Side-chain replacements in a minibinder against a bacterial YCII-related protein

The target is a bacterial YCII-related domain-containing protein, and the sequence used here may represent a single domain of it. Its binding site is assembled from loops and short stretches of helix, and mixes aromatic and aliphatic side chains with charged ones, many of them acidic.

Target sequence: MAKAIKVSDLYSQPPGEFYLLYNLTMIIVLDRKITPEEFENAKEVYPDYIKTVVDTEKSVMAVGGEFHIDCEEALISQGSKLENLYGGGYRVSTKEVEYIAMSNFKPVLNKITYEVMDHEIRKKIYSLTKEYLEI

Starting binder, a helical miniprotein of 93 residues: MEDEKEKLKKAEEALKIIRRMLKDSKFRKKGDHRFIKVQLMILIAQVEKLMEETKDPEIKEEARKLRRELYRILEEIDNDDDWIEVIIKILEK

Modelled complex:
């Protein structure tokens, strides 16, 4: 079941002083196709781009918000493991899937690039993003 | 345990230094955030290691908090390079 998660509910205290949208931002955790209302909410920070983090094991994804780390924390709050999480995005106007996020740099897991390079992981990210976000 | 508290304190101090550098107009005017990005990546590696290895739940939570802040700042710098600069250029035309 999809869940809308306020970024403010992920943290016990506000993050640093430059979180301008902190109290207004919602992250949507999807296990099914996004509704049109959810889609418009996911676009509020970036009108042509939706930030995504995919859990390749549970086949769920968090979408929206200003920062990929918030999507990642939303999935962790719902039981996801760090090792299964990959960040990317969806370009609304072109319907293109992107595989780049700063949070993909996870040196404790020996993941040292921002772009997901593993072919099978890219294929999973693509199929989930198209299935859940292309409306 | 005491080593871990000192590592955490050093990481918090390094983050404060990075925040001051980001507020300094000289760094913002030069537009080159590469040095700061490298420092953030080094801190992320240190904090993630502490977060994963510690047996102390208080240290683990503080390391997780630092990790979130470091990634937020890293992406904020990246957003400035791509989004804000492009938007400013468009508005200036």
């Amino acid at each position: 079941m999809a869940k809308a998660i306020k970024v403010s509910d992920l943290y016990s205290q506000p993050p640093g002083e430059f979180y301008l949208l902190y109290n207004l931002t919602m992250i949507i955790v999807l296990d099914r196709k996004i509704t049109p209302e959810e889609f418009e909410n996911a676009k509020e920070v970036y009108p042509d781009y939706i930030k995504t983090v995919v859990d390749t094991e549970k086949s769920v994804m968090a979408v929206g918000g200003e920062f990929h780390i918030d999507c990642e924390e939303a999935l962790i709050s719902q039981g996801s493991k760090l090792e299964n999480l990959y960040g990317g995005g969806y370009r609304v106007s072109t319907k293109e899937v992107e595989y780049i996020a700063m949070s993909n740099f996870k040196p404790v897991l020996n993941k040292i690039t921002y772009e997901v390079m593993d072919h099978e992981i890219r294929k999973k990210i693509y199929s989930l993003t198209k299935e859940y976000l292309e409306i | 345990m005491e080593d871990e508290k000192e590592k955490l304190k050093k990481a918090e101090e390094a983050l404060k230094i990075i925040r001051r550098m980001l507020k300094d107009s000289k760094f913002r005017k030069k537009g080159d955030h590469r040095f700061i990005k490298v420092q953030l990546m080094i801190l992320i590696a240190q904090v993630e290691k502490l977060m994963e290895e510690t047996k102390d739940p208080e240290i683990k939570e503080e390391a997780r908090k630092l990790r979130r802040e470091l990634y937020r700042i890293l992406e904020e710098i990246d957003n400035d390079d791509d989004w804000i600069e492009v938007i400013i250029k468009i508005l200036e035309k």

All structures and outcomes below are computed, and none has been checked by experiment. In the starting model, the binder's second helix lies along the target loop from Phe105 to Val108. Its third helix crosses a surface that includes the target's Phe67, Ile69, Glu73 and Met102. Each candidate is made from the running best, initially the starting design, and is compared with it.

1. The candidate K65A/Y71A ranks lower than the starting design and is set aside. In the binder's third helix, Lys65 hydrogen-bonds to the target's Gln13, while Tyr71 rests against the target's Ile69, Met102, Ser103 and Phe105 and bonds to the backbone of the last. Alanine can supply neither the side-chain hydrogen bonds nor the bulk. The candidate cannot be placed reliably on the target, so its contacts are unknown, and the loss cannot be divided between the replacements.

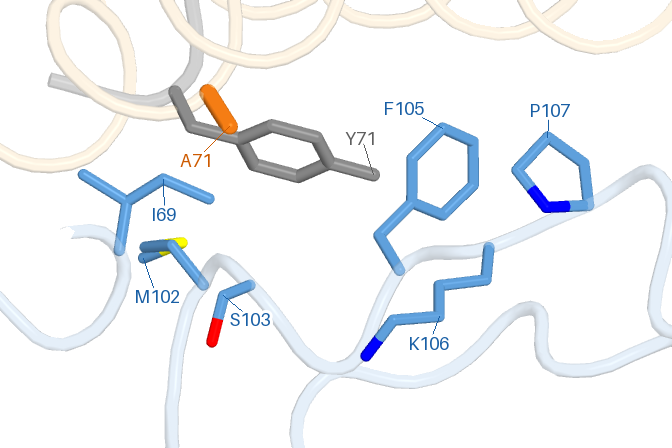
Y71A near the target's Ile69, Met102, Ser103 and Phe105, with the old side chain in gray, the new one in orange and target residues in blue. Each close-up shows one of several predicted models, with close polar atoms joined by dashes; the description keeps to bonds found in a majority of the models.

2. With E48M, predicted affinity increases, and this candidate becomes the running best. Glu48, in the binder's second helix, lies against the target's Lys106, Pro107 and Val108 and hydrogen-bonds to the Val108 backbone. Methionine gives up that bond but still meets Lys106 and Val108. The binder's Ile44 and Glu52 also lose their contacts with Pro107 and Val108, respectively. Since the ranking improves despite these losses, a flexible nonpolar chain probably suits this partly hydrophobic loop better than a carboxylate, which is costly to remove from water.

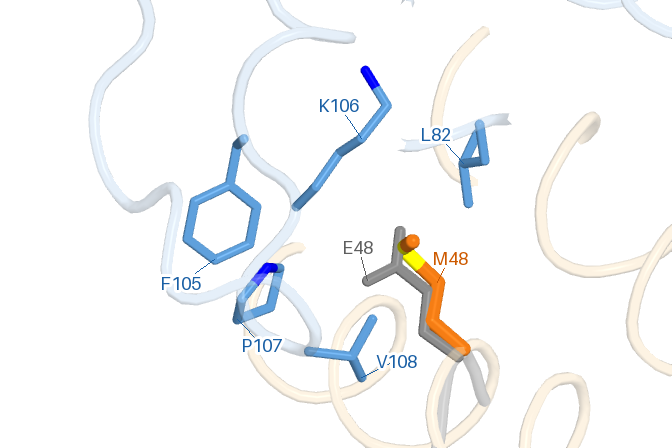
E48M beside the target's Leu82 and the loop from Phe105 to Val108.

3. M41I is inferior by the score, and Met41 stays. Both side chains touch the target's Phe105 from the second helix, but with isoleucine present the binder's Ile44, one turn along, no longer reaches that ring. Isoleucine branches close to the backbone and is less adaptable than methionine, so it may disturb the way the two positions share Phe105.

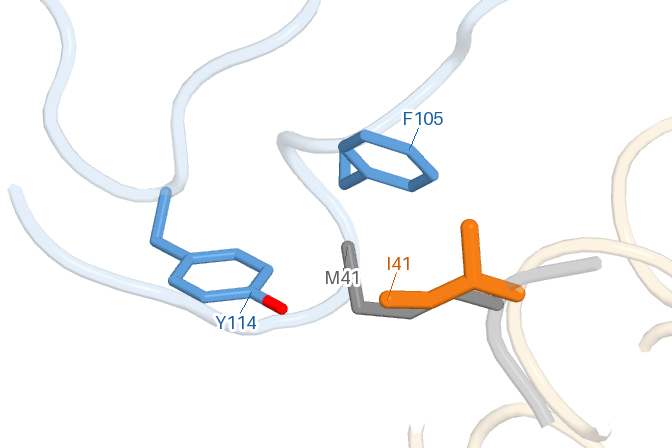
M41I with the target's Phe105 and Tyr114.

4. The pair R67E/L74F ranks far lower and is discarded. In the running best, the binder's Arg67 forms salt bridges with the target's Glu72 and Glu73, and its Leu74 leans on the target's Met102. The candidate yields no dependable model of the complex. A glutamate facing acidic residues would be expected to repel them, and phenylalanine may be too large for the space beside Met102. Either effect, or both, could be responsible.

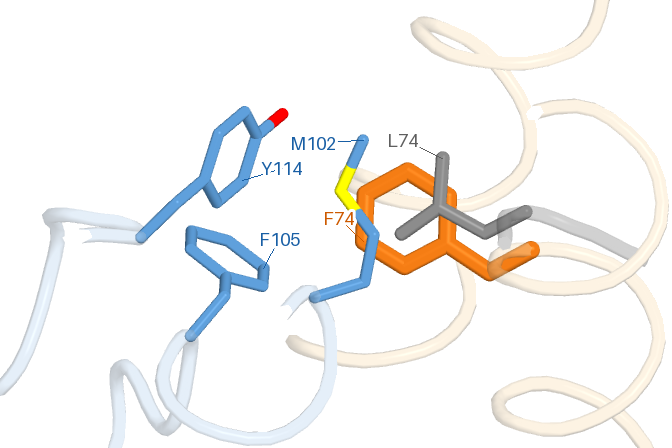
L74F with the target's Met102, Phe105 and Tyr114.

5. E76K/I90N is superior by the score, and both replacements are carried forward. The binder's Glu76, late in the third helix, sits unfavorably near the target's Glu66. Lysine turns that like-charge pairing into a salt bridge and preserves the contact with the target's Phe67. In the fourth helix, Asn90 only grazes the target's Leu20, against which Ile90 was seated. The binder's Arg72 also gains a hydrogen bond to the target's Tyr11 and a contact with Ile69. Charge reversal is the most evident explanation, although it is not tested alone.

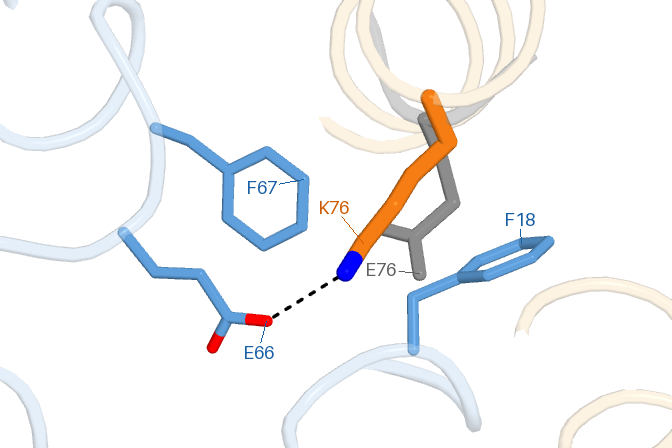
E76K with the target's Phe18, Glu66 and Phe67.

6. For M48K/R68Q, predicted affinity decreases sharply, and the running best is unchanged. The binder's Met48 lies against the target's Lys106 and Val108, and its Arg68, in the third helix, extends over the target's Tyr11, Ile69 and Glu73. The candidate's position on the target is too uncertain for new contacts to be read. Lysine would plausibly be unwelcome beside another lysine and a valine, while glutamine shortens the reach of position 68 and removes a positive charge near Glu73.

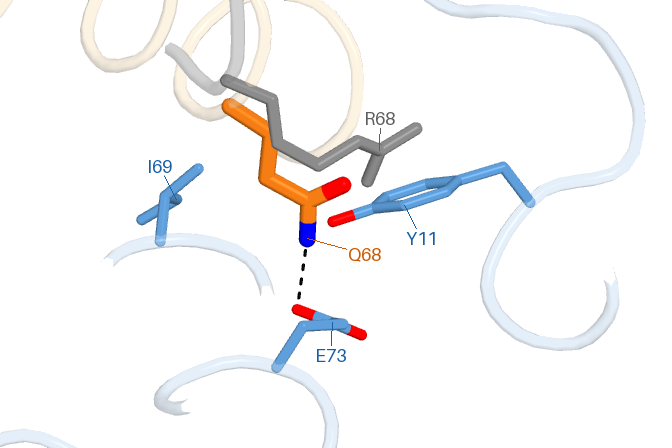
R68Q with the target's Tyr11, Ile69 and Glu73.

7. The single replacement R72F is far inferior by the score and is dropped. From the middle of the third helix, the binder's Arg72 contacts the target's Pro15, Tyr19, Phe67 and Ile69, hydrogen-bonds to Tyr11 and pairs with Asp70. Phenylalanine touches Pro15, Gly16, Tyr19 and Phe67, but loses Ile69 and the polar interactions. Elsewhere, the binder's Arg68 gains a salt bridge to the target's Glu73 but leaves Ile69, and the bridges made by the binder's Arg64 and Lys76 disappear. A rigid ring apparently cannot stand in for a flexible chain with a charged tip here, and may unsettle its neighbors.

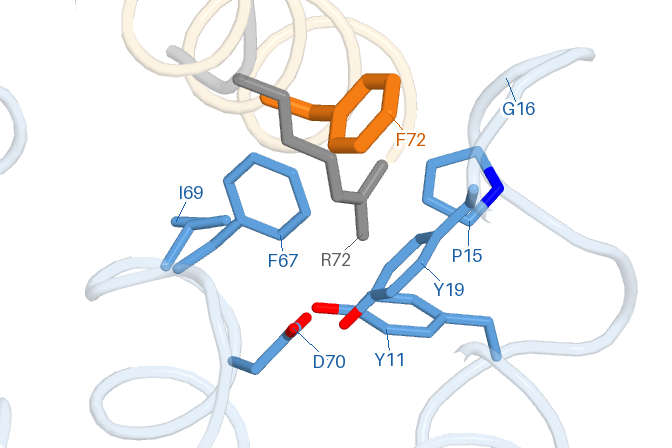
R72F among the target's Tyr11, Pro15, Tyr19, Phe67, Ile69 and Asp70.

8. R72I/K76W ranks about level with the running best and is not adopted. Isoleucine also forfeits the bonds to the target's Tyr11 and Asp70, but it retains Pro15, Tyr19, Phe67 and Ile69 and adds Phe18. The binder's Trp76 exchanges the Glu66 salt bridge and the Phe67 contact for a contact with Phe18, and its Trp83 now meets the target's Tyr46. Added nonpolar contact may offset the lost polar interactions. Arginine at 72 is therefore replaceable, at least in this combination.

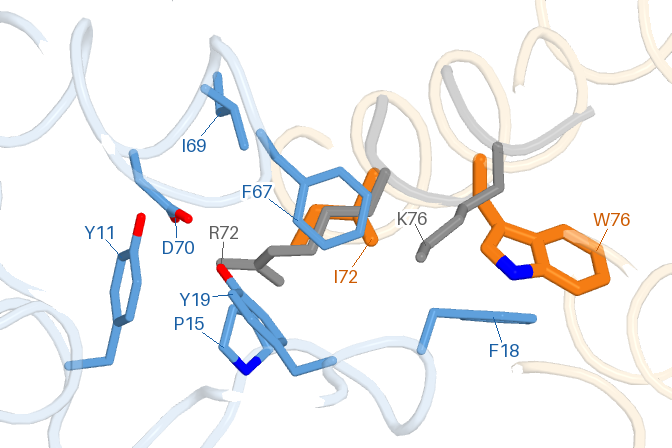
R72I/K76W with target residues including Tyr11, Phe18, Tyr19, Phe67, Ile69 and Asp70.

9. Predicted affinity increases with Y71L/K89L, which becomes the running best. The binder's Leu71 keeps the tyrosine's contacts with the target's Ile69, Met102 and Ser103, though not its hydrogen bond to the Phe105 backbone. Position 89, in the fourth helix, has no persistent contact with the target as either residue. The binder's Met48 now reaches the target's Leu109. The salt bridge to the target's Glu73 passes from the binder's Arg67 to Arg68, and Arg67 comes near the like-charged Lys106 of the target. A medium-sized hydrophobic residue seems sufficient at 71, although Leu89 could contribute indirectly, perhaps through helix stability.

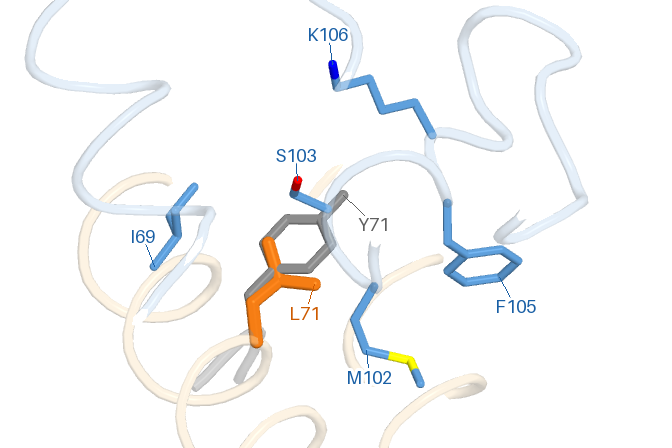
Y71L with the target's Ile69, Met102, Ser103, Phe105 and Lys106.

10. W83R leaves predicted affinity essentially unchanged, and tryptophan is retained. This fourth-helix position touches the target's Tyr46 in some earlier models, but now neither side chain engages the target consistently. Tolerance of so large a chemical change suggests that the position lies outside the working interface.

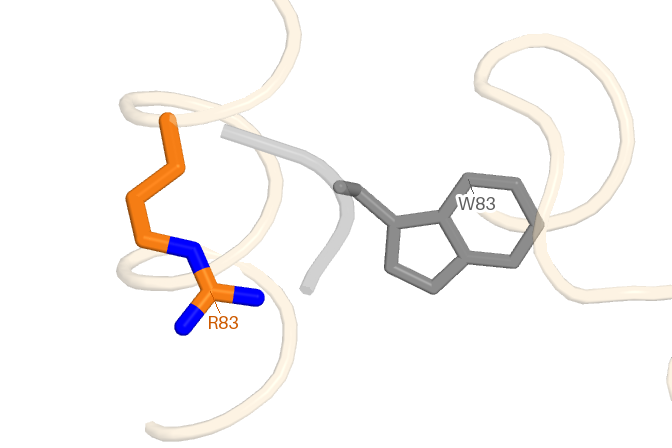
W83R, with the old binder superimposed on the new pose and no target residue near enough to be drawn.

11. K23Q/E75D ranks lower, so neither replacement is kept. In the binder's first helix, Gln23 makes a hydrogen bond to the target's Glu17, where Lys23 has no lasting partner. In the third helix, the binder's Glu75 pairs with the target's Lys51, contacts Phe67 and Met102, and hydrogen-bonds to both the side chain and the backbone of His68. Aspartate, shorter by one methylene group, holds on to Lys51 and Phe67 but loses His68 and Met102. Insufficient reach is the likely cause, since the charge is the same.

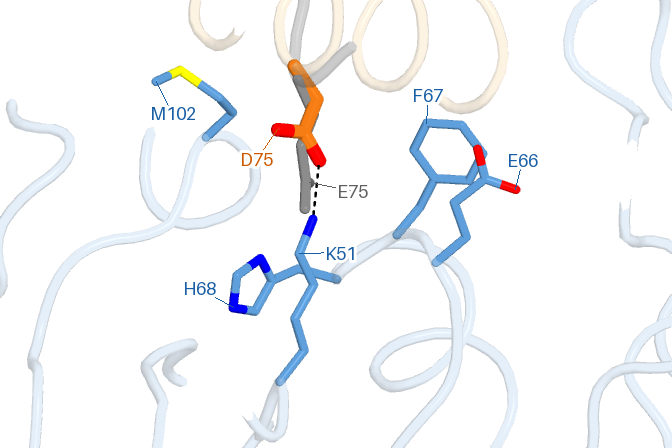
E75D with the target's Lys51, Glu66, Phe67, His68 and Met102.

12. By the score, K23T is comparable to the running best, which stands. Neither lysine nor threonine maintains a contact with the target from this first-helix position. Its indifference supports, without proving, the inference that the previous candidate suffers mainly from the change at 75.

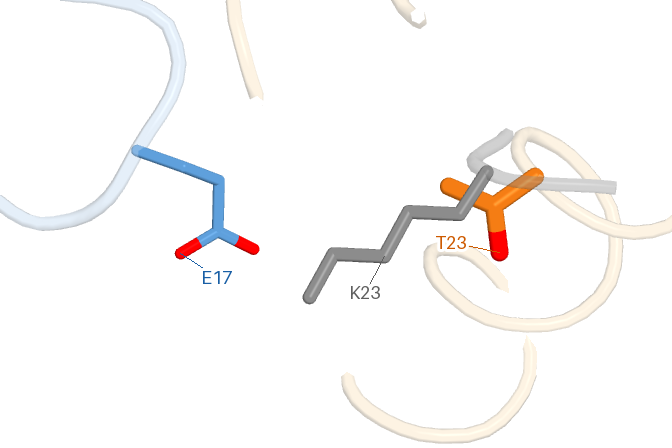
K23T with the target's Glu17.

13. L74K causes a large decrease in predicted affinity and is rejected. The binder's Leu74 sits against the target's Met102 and Tyr114. Lysine keeps only Met102, and the binder's neighboring Glu75 and Asp78 both lose their own contacts with that methionine. Placing a charge on this hydrophobic patch probably loosens the surrounding stretch of the third helix.

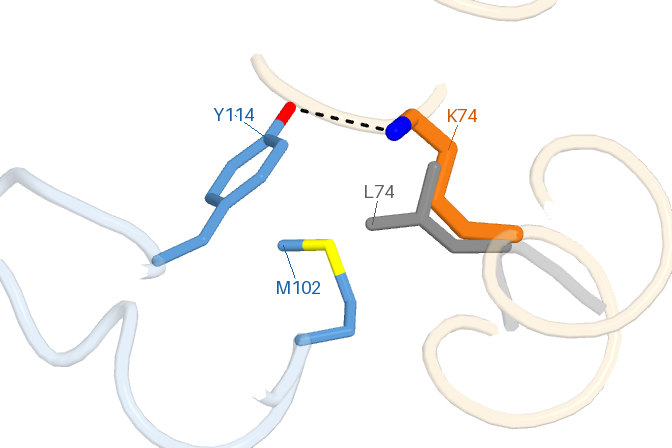
L74K with the target's Met102 and Tyr114.

14. The candidate R68L/E69H is inferior by the score and is not carried forward. The binder's Leu68 covers the same target residues as arginine, namely Tyr11, Ile69 and Glu73, but cannot form the salt bridge with Glu73. Next to it, the binder's Glu69 hydrogen-bonds to the backbone of the target's Gly16, whereas histidine merely brushes Pro15 and Gly16. The binder's Leu74 also loses the target's Tyr114. Each replacement removes a polar interaction, so both may contribute.

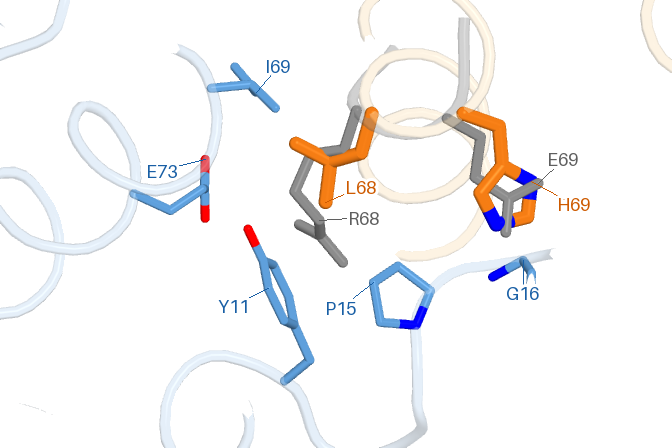
R68L/E69H with the target's Tyr11, Pro15, Gly16, Ile69 and Glu73.

15. M41K/R72M ranks much lower, leaving the running best in place. The binder's Lys41 touches the target's Phe105 and Tyr114, as methionine does, but brings a charge to a largely nonpolar surface. The binder's Met72 contacts the target's Pro15, Phe18, Tyr19 and Phe67 while losing Tyr11, Asp70 and Ile69, and its Arg68 no longer pairs with Glu73. Like phenylalanine, and unlike isoleucine, methionine at 72 loses Ile69 along with the polar bonds. That may matter, though the effect of Lys41 cannot be separated from it.

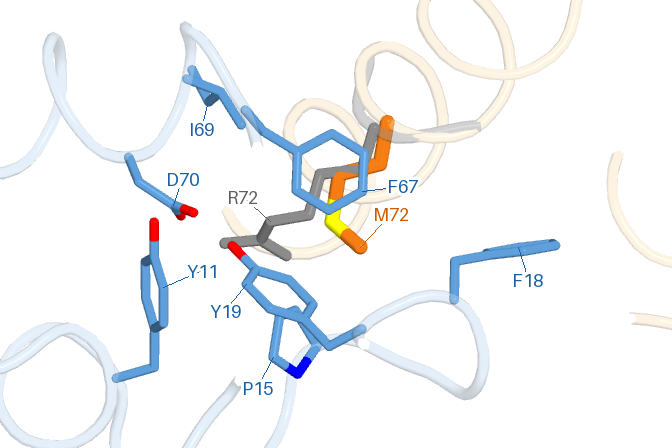
R72M with target residues including Tyr11, Phe18, Tyr19, Phe67, Ile69 and Asp70.

16. M41A/D78W is superior by the score and takes over as the running best. The binder's Ala41 still touches the target's Phe105 but no longer reaches Tyr114. At the end of the third helix, the binder's Asp78 contacts only the target's Met102, whereas tryptophan spans Met102 and Tyr114. The replacements may be complementary, with the small residue vacating room near Tyr114 and the indole covering a patch poorly suited to aspartate. Neither is tested separately.

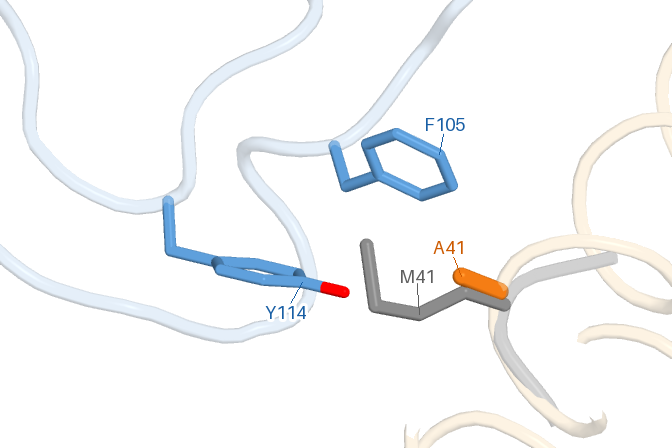
M41A with the target's Phe105 and Tyr114.

17. With R68W/R72F, predicted affinity decreases greatly, and the candidate is set aside. The binder's Arg68 and Arg72 both lie against the target's Ile69 and Tyr11, and form salt bridges with Glu73 and Asp70, respectively. No trustworthy arrangement of the complex emerges for the candidate. Bulky neutral rings would remove both charge pairs and might crowd this surface, an interpretation consistent with the result for R72F alone.

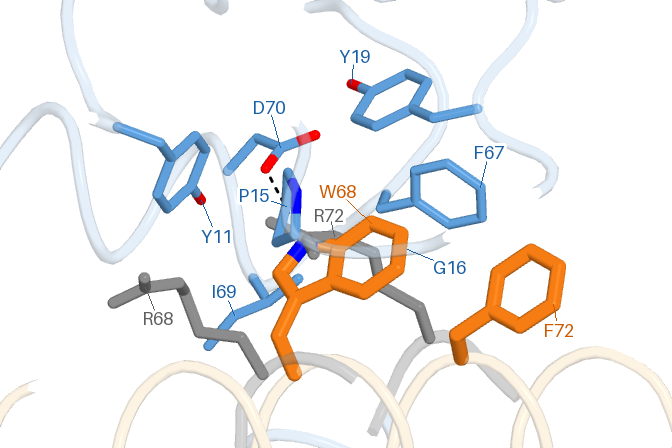
R68W/R72F with target residues including Tyr11, Tyr19, Phe67, Ile69 and Asp70.

The best design overall is candidate 16, which differs from the start by M41A/E48M/Y71L/E76K/D78W/K89L/I90N. It ranks far higher than the starting design, and its interface is predicted with confidence.

Final sequence: MEDEKEKLKKAEEALKIIRRMLKDSKFRKKGDHRFIKVQLAILIAQVMKLMEETKDPEIKEEARKLRRELLRILEKIWNDDDWIEVIILNLEK

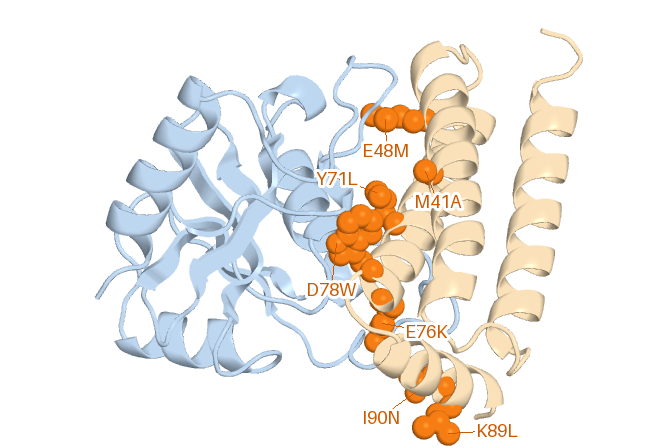
The final complex, with the target in pale blue, the binder in pale orange and the side chains that differ from the start as orange spheres.

Against this target, the predictions favor an interface carried by the binder's third helix and supported by its second. On the nonpolar side, they favor leucine at 71 against the target's Ile69 and Met102, leucine at 74 against Met102 and Tyr114, and methionine at 48 against the loop around Val108. Tryptophan at 78 is favored in combination with alanine at 41, which faces the target's Phe105.

On the polar side, the preferred designs match the target's acids with long positive side chains: Arg64 and Arg68 for Glu73, Arg67 for Glu72, Arg72 for Asp70, and Lys76 for Glu66. They keep glutamate at 75, long enough to reach the target's Lys51 and His68, and at 69, facing the Gly16 backbone. Binder positions 23 and 83 appear tolerant of change.

The clearest things to avoid are lysine at 74, phenylalanine at 72 and isoleucine at 41. Evidence from paired replacements also argues, less firmly, against lysine at 41 or 48, an acid at 67, a neutral residue at 68, alanine at 71 and aspartate at 75.